Biochemist: The surface this nanobody covers is mostly helical, with hydrophobic side chains bordered by lysines and arginines. It belongs to a ribosomal L7Ae/L30e/S12e/Gadd45 family protein from Bacillota.

The target sequence is: MNDSLLPSIGLARKAGKLILGFDAVSTACKNGTAALVLLSEDLSPKSRKEIVRIAQQYEIRWFDAPFQMGDIDRLLHKRAGILAVSDEGFVRMFLKHLPAHEKEDQTI

The starting nanobody is: QVQLVESGGGSVQAGGSLRLSCAASGVTSSIRFMGWFRQAPGKQREFVAAIFVESGDTYYADSVKGRFTITRDNAKNTMYLQMDSLKPEDTAVYYCNADAVDSSGIYEDYWGQGTQVTVSS

Structure prediction before any mutation:
């Protein structure tokens, strides 16, 4: 588990820059307010395929990230496997705390 | 159980400086980050700056970047916000925030009572 990722997610939530869940993140991708999408390790393959298709269609960056839906439930009291940030400063913060690299399935 | 006390607020003319302090006491949990938020009358509370305890990394809202500097004294659990080149738009109540986790892994969210900053043109 990346020690800095969960606090970064918590800070984004407090700052009003975190978007949670399939429907909200899908809407944010479509209207251009999502700047980065993060997907939990335990997200179902079906849900992952659907949100990735939307992110790709609207040219939103997305990554698999080292967290579980249970981590989000403990941190935010909401179970979610699909997150987005709406602010470029938080994009930079999250990218710093993701595993270094652009894996083929994590790039467009 | 963590108590956050802000100080250093006040009135200043545009172009002036203020330094805010936030002292954390009663700390029995691990603080993950500390930060400053502000709320102007009739507006939603907005993020200003944060510092992560372990890494020392800092993050700033675009509206304050280059003018405000957040620092932390690890030994005293005290965070500071140096505010330079102040503008009337910076007028707000400034709140200290701490994100912590206890030994059982339960996340805790603490807020100070706020300190007023007023910048007159």
């Amino acid at each position: 588990m990346n020690d800095s990722l969960l606090p970064s997610i918590g800070l984004a939530r407090k700052a009003g820059k975190l978007i949670l869940g399939f429907d909200a993140v899908s809407t944010a991708c479509k209207n251009g307010t999502a700047a980065l999408v993060l997907l939990s390790e335990d997200l179902s393959p079906k849900s992952r395929k659907e949100i990735v298709r939307i992110a790709q269609q609207y040219e939103i960056r997305w990554f698999d990230a080292p967290f579980q839906m249970g981590d989000i439930d403990r941190l935010l009291h909401k179970r979610a496997g699909i997150l987005a940030v709406s602010d470029e400063g938080f994009v930079r913060m999250f990218l710093k705390h993701l595993p270094a690299h652009e894996k083929e399935d994590q790039t467009i | 159980q963590v108590q956050l006390v802000e100080s250093g607020g006040g009135s200043v003319q545009a172009g002036g400086s203020l330094r805010l302090s936030c002292a954390a006491s009663g700390v029995t949990s691990s603080i993950r980050f500390m930060g400053w938020f502000r709320q102007a009358p009739g507006k939603q509370r907005e993020f200003v700056a944060a510092i992560f305890v372990e890494s020392g990394d800092t993050y700033y809202a675009d509206s304050v970047k280059g003018r405000f500097t957040i620092t932390r004294d690890n030994a005293k659990n005290t965070m500071y916000l140096q505010m330079d080149s102040l503008k009337p738009e910076d007028t707000a109540v400034y709140y200290c925030n701490a994100d912590a986790v206890d030994s059982s892994g339960i996340y805790e969210d603490y807020w100070g009572q706020g300190t007023q900053v007023t910048v007159s043109s």

Structural biologist: All structures and binding effects here are computational predictions, with no experimental measurements behind them. Numbering is sequential along each chain, not by an antibody scheme. Every mutation is in the binder, and each mutant is compared with the baseline, the best design so far.

Biochemist: The binder's Asp57, in CDR2, forms a salt bridge with the target's Lys96. Should I expect D57I to boost binding?

Structural biologist: No, expect a decline. Ile57 only grazes the target's His97, and with no charge it cannot replace the salt bridge, which probably explains the loss.

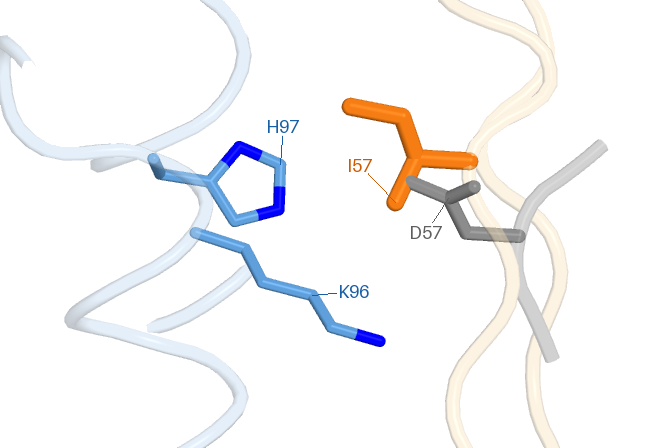
D57I beside the target's Lys96 and His97, with the old side chain gray, the new one orange and target residues blue. Only one of the repeated predictions is pictured each time, with dashes for its possible hydrogen bonds; the text follows the consensus of the predictions, so the two can differ.

Biochemist: Asn97, in CDR3, rests against the target's Lys14 and hydrogen-bonds to it. Is the N97R version a better binder than the baseline?

Structural biologist: No, it is predicted to be far poorer. The complex cannot be modelled with confidence, so I can't describe new contacts. A long, positive side chain plausibly crowds and repels Lys14.

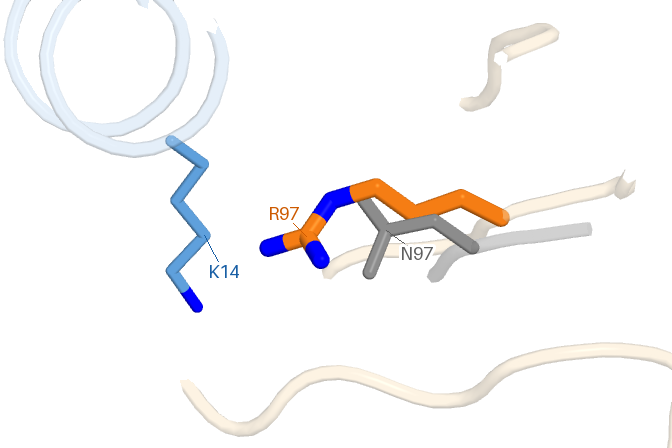
N97R with the target's Lys14.

Biochemist: Tyr107, also in CDR3, lies against the target's Arg74 and Leu75. Does Y107K weaken binding?

Structural biologist: Yes, in the prediction it does. Lys107 gives up that packing and sits near the target's Lys14, where the like charges probably repel.

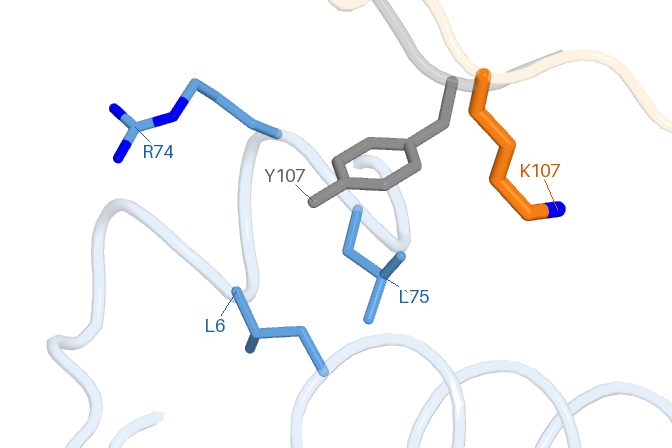
Y107K with the target's Leu6, Arg74 and Leu75.

Biochemist: Back to Asp57 and its salt bridge to the target's Lys96. Should I expect a boost from D57Y?

Structural biologist: No, a decline is predicted. Tyr57 leans on the target's Lys96 and His97, while the binder's Tyr107 loses contact with the target's Arg74. The ring's packing apparently doesn't make up for the charge pair.

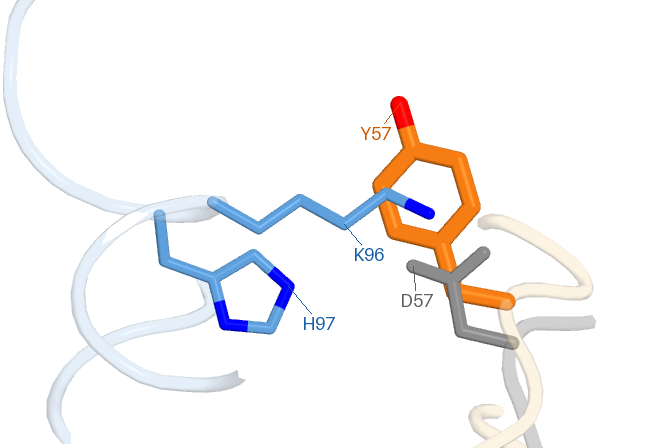
D57Y with the target's Lys96 and His97.

Biochemist: Ala50, in CDR2, touches the target's Leu11. Does A50L make a better binder?

Structural biologist: No, a much poorer one is expected, and the model finds no reliable placement for it. Alanine's methyl group already reaches Leu11, so there may be no room for leucine.

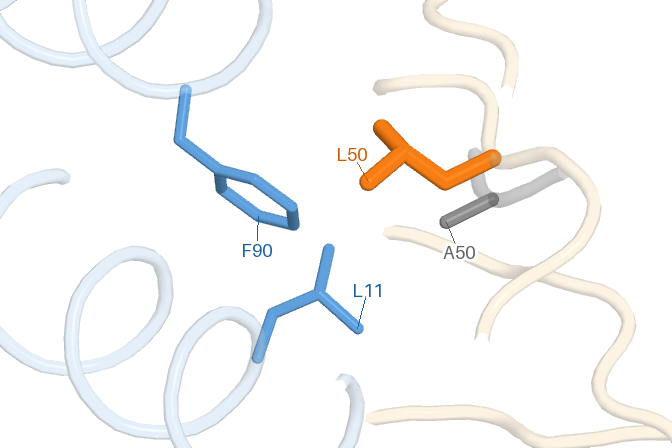
A50L with the target's Leu11 and Phe90.

Biochemist: Asp109, in CDR3, both contacts the target's Lys14 and forms a salt bridge with it. Does D109R weaken binding?

Structural biologist: Yes, the predicted loss is large. Arg109 still lies against Lys14, so attraction presumably becomes repulsion. The loop's other contacts shift too: the binder's Ile106 meets the target's Arg74, and Tyr107 trades its packing on that arginine for a backbone hydrogen bond.

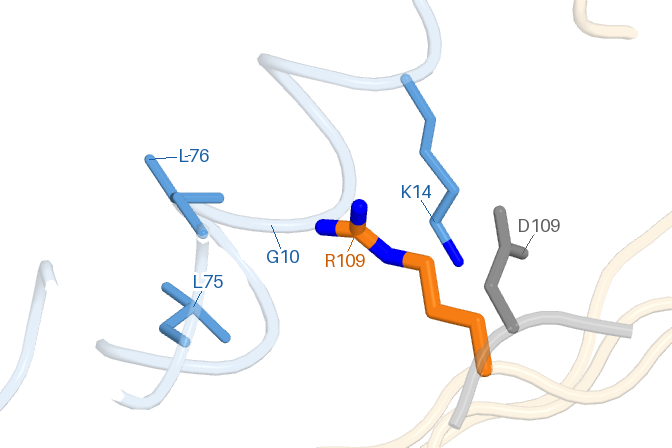
D109R with the target's Gly10, Lys14, Leu75 and Leu76.

Biochemist: Take Tyr107 again, against the target's Arg74 and Leu75. Should I expect Y107D to boost binding?

Structural biologist: No, expect essentially no change. Asp107 keeps only the Leu75 contact. The aromatic ring therefore seems dispensable, and the contrast with lysine suggests that charge matters more in this positive neighborhood.

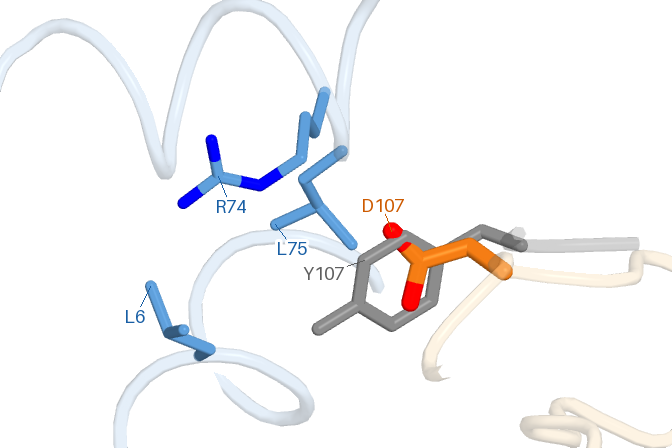
Y107D with the target's Leu6, Arg74 and Leu75.

Biochemist: Tyr59, in CDR2, sits against the target's Met93. Is the Y59N mutant a better binder than the baseline?

Structural biologist: No, they are predicted to be on par. Asn59 hydrogen-bonds to the backbone of the target's Gly89 and touches its Phe90. Those gains may offset the loss of the Met93 contact and of a salt bridge between the binder's Asp99 and the target's Lys14.

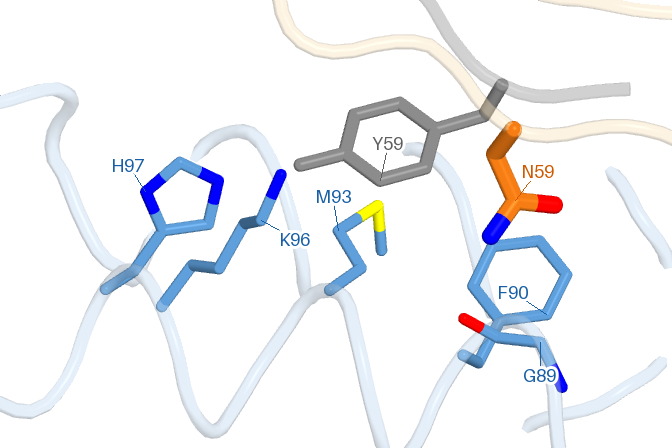
Y59N with the target's Gly89, Phe90, Met93, Lys96 and His97.

Biochemist: What about N97K, replacing the asparagine that hydrogen-bonds to the target's Lys14? Does it weaken binding?

Structural biologist: Yes, severely, by the prediction. As with arginine, no trustworthy complex emerges. Both side chains are long and positive, so I can't separate crowding from repulsion, but neither seems to suit a place beside Lys14.

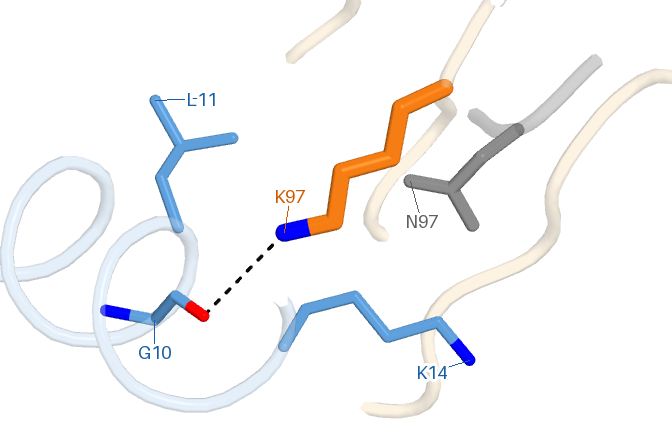
N97K with the target's Gly10, Leu11 and Lys14.

Biochemist: A50T changes the alanine touching the target's Leu11. Should I expect a boost?

Structural biologist: No, expect a steep decline. Thr50 still touches Leu11, so the contacts alone don't explain it. A branched side chain with a hydroxyl may fit badly in a tight, nonpolar spot.

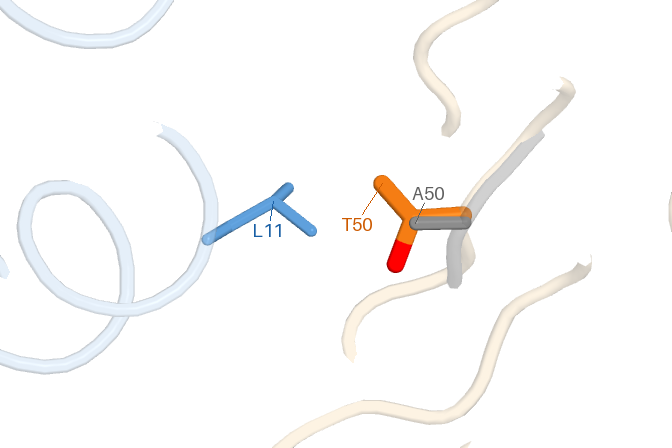
A50T with the target's Leu11.

Biochemist: Asp99, in CDR3, makes a salt bridge with the target's Lys14. Is the D99P version a better binder?

Structural biologist: No, it is computed to be poorer. Pro99 hardly reaches Lys14. The binder's Phe37 also loses the target's Ala15, and its Phe52 loses the target's Pro7 and Leu11. Since Y59N sheds the same salt bridge at no net cost, proline's constraint on the backbone may share the blame.

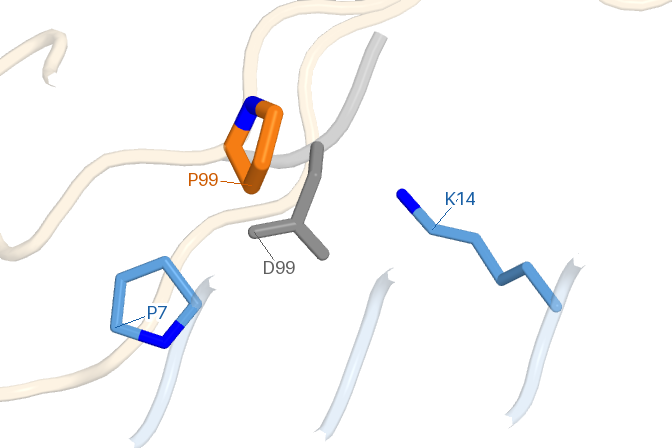
D99P with the target's Pro7 and Lys14.

Biochemist: Return to Tyr59, against the target's Met93. Does Y59E weaken binding?

Structural biologist: Yes, weaker binding is predicted. Glu59 just brushes Met93 and, unlike asparagine, gains nothing in exchange. A carboxylate probably suits this hydrophobic patch poorly, despite the positive residues around it.

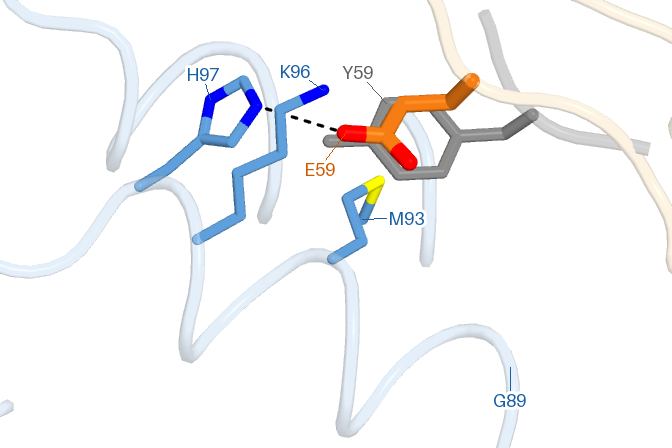
Y59E with the target's Gly89, Met93, Lys96 and His97.

Biochemist: And A50F, putting a ring where alanine meets the target's Leu11? Should I expect that to boost binding?

Structural biologist: No, expect a large drop. Phe50 still contacts Leu11. In CDR3, Ile106 reaches the target's Arg74, while Tyr107 swaps its packing there for backbone hydrogen bonds with the target's Arg74 and His77. Leucine, threonine and phenylalanine all fare far worse than alanine, which points to size as the limit.

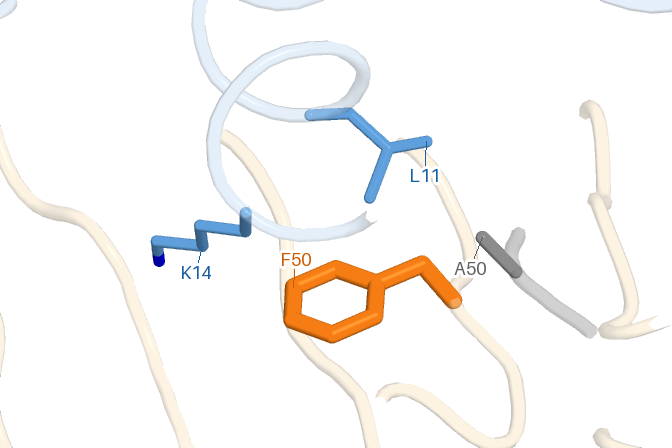
A50F with the target's Leu11 and Lys14.

Biochemist: Phe33, in CDR1, covers the target's Pro7, Leu11 and Lys14. Is the F33D mutant a better binder than the baseline?

Structural biologist: No, it is predicted to be poorer. Asp33 gains a salt bridge with Lys14, and the binder's Tyr107 gains those same backbone hydrogen bonds. But the packing at position 33 disappears, and the binder's Arg32, Phe47 and Phe52 lose the target's Pro7, Ala15 and Met93, respectively. Another charge pair seems a poor trade for hydrophobic contact here.

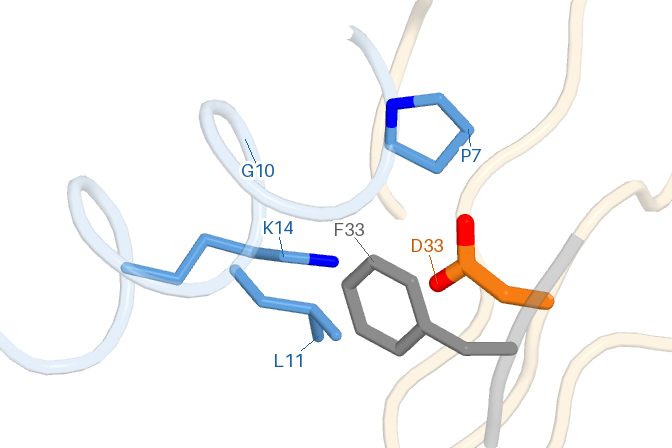
F33D with the target's Pro7, Gly10, Leu11 and Lys14.

Biochemist: D57Q puts an amide in place of the aspartate paired with the target's Lys96. Does it weaken binding?

Structural biologist: Yes, the model says it does. Gln57 makes only glancing contact with the target's Lys96 and His97. Aliphatic, aromatic and neutral polar replacements all fall short, so the negative charge is probably what counts.

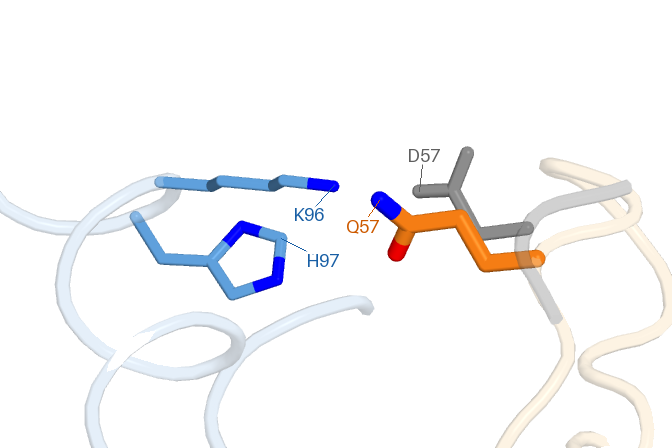
D57Q with the target's Lys96 and His97.

Biochemist: Y59I replaces the tyrosine resting on the target's Met93. Should I expect a boost?

Structural biologist: Yes, a boost is predicted, and this mutant becomes the baseline. Ile59 nestles against the target's Gly89, Phe90 and Met93, and the binder's Asp57 now touches Met93 too. The binder's Phe37 loses the target's Ala15, and Asp99 loses its salt bridge. A compact, nonpolar side chain seems to fit this patch better than tyrosine or the polar alternatives.

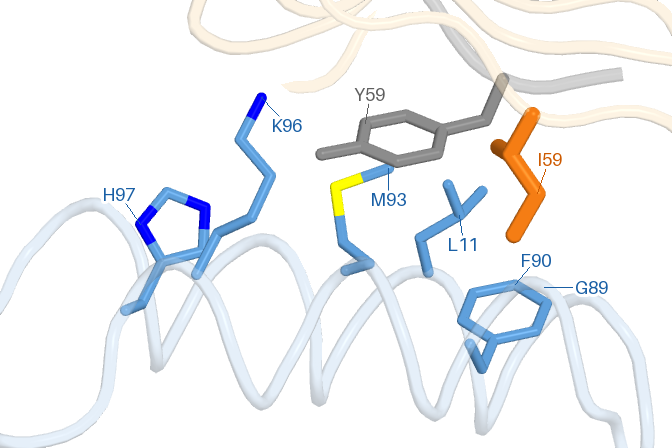
Y59I with the target's Leu11, Gly89, Phe90, Met93, Lys96 and His97.

Biochemist: With Y59I carried forward, Phe33 touches the target's Pro7 and Leu11. Does adding F33L make a better binder?

Structural biologist: Yes, it is predicted to be better, and it becomes the baseline. Leu33 contacts only Leu11. The binder's Phe37 now reaches Leu11 as well, while Phe52 leaves it and gains the target's Ser4 and His97. The binder's Arg32 loses Pro7, and its Asp57 loses the target's Met93. The contacts give no single explanation, but a smaller side chain that stays hydrophobic, unlike aspartate, may let the neighboring rings settle better.

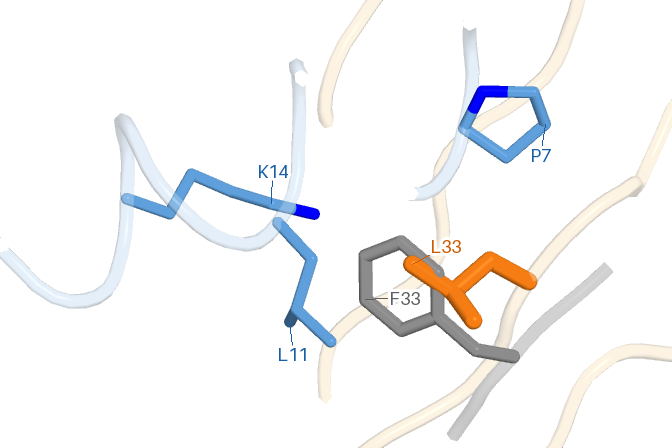
F33L with the target's Pro7, Leu11 and Lys14.

Biochemist: Which design is best overall?

Structural biologist: The one carrying Y59I and F33L. It is predicted to bind far better than the starting nanobody, and its interface is modelled with confidence.

Its sequence is: QVQLVESGGGSVQAGGSLRLSCAASGVTSSIRLMGWFRQAPGKQREFVAAIFVESGDTIYADSVKGRFTITRDNAKNTMYLQMDSLKPEDTAVYYCNADAVDSSGIYEDYWGQGTQVTVSS

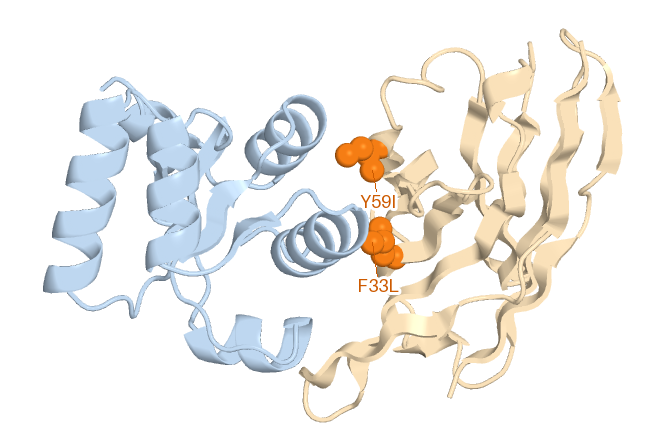
The whole final complex, with the target pale blue, the binder pale orange and the side chains changed by F33L and Y59I as orange spheres.

Biochemist: So what does this target want from a binder?

Structural biologist: The predictions favor a closely fitted hydrophobic center. The binder's Leu33, Ala50 and framework residues Phe37 and Phe47 surround the target's Leu11. Ile59 covers the target's Phe90 and Met93, and Phe52 stretches from the target's Ser4, Pro7 and Ser8 to its Met93 and His97. Medium-sized aliphatic side chains are preferred to the original rings at 33 and 59, and position 50 should stay as small as alanine.

Around that center, they favor acidic or neutral polar partners for the target's positive residues. In the final model, its Lys14 hydrogen-bonds with the binder's Asn97 and pairs with Asp109 and, once again, Asp99. Its Lys96 pairs with the binder's Asp57, and its Arg92 with Asp62, a position not tested. The binder's Ile106 and Tyr107 lie along the target's Arg74 and Leu75, although aspartate does about as well at 107.

They argue against positive charge at binder positions 97, 107 and 109, extra bulk at 50, proline at 99 and losing the charge at 57. They also disfavor acidic side chains at 33 and 59: even on this positively charged surface, the nonpolar patches appear to want nonpolar partners.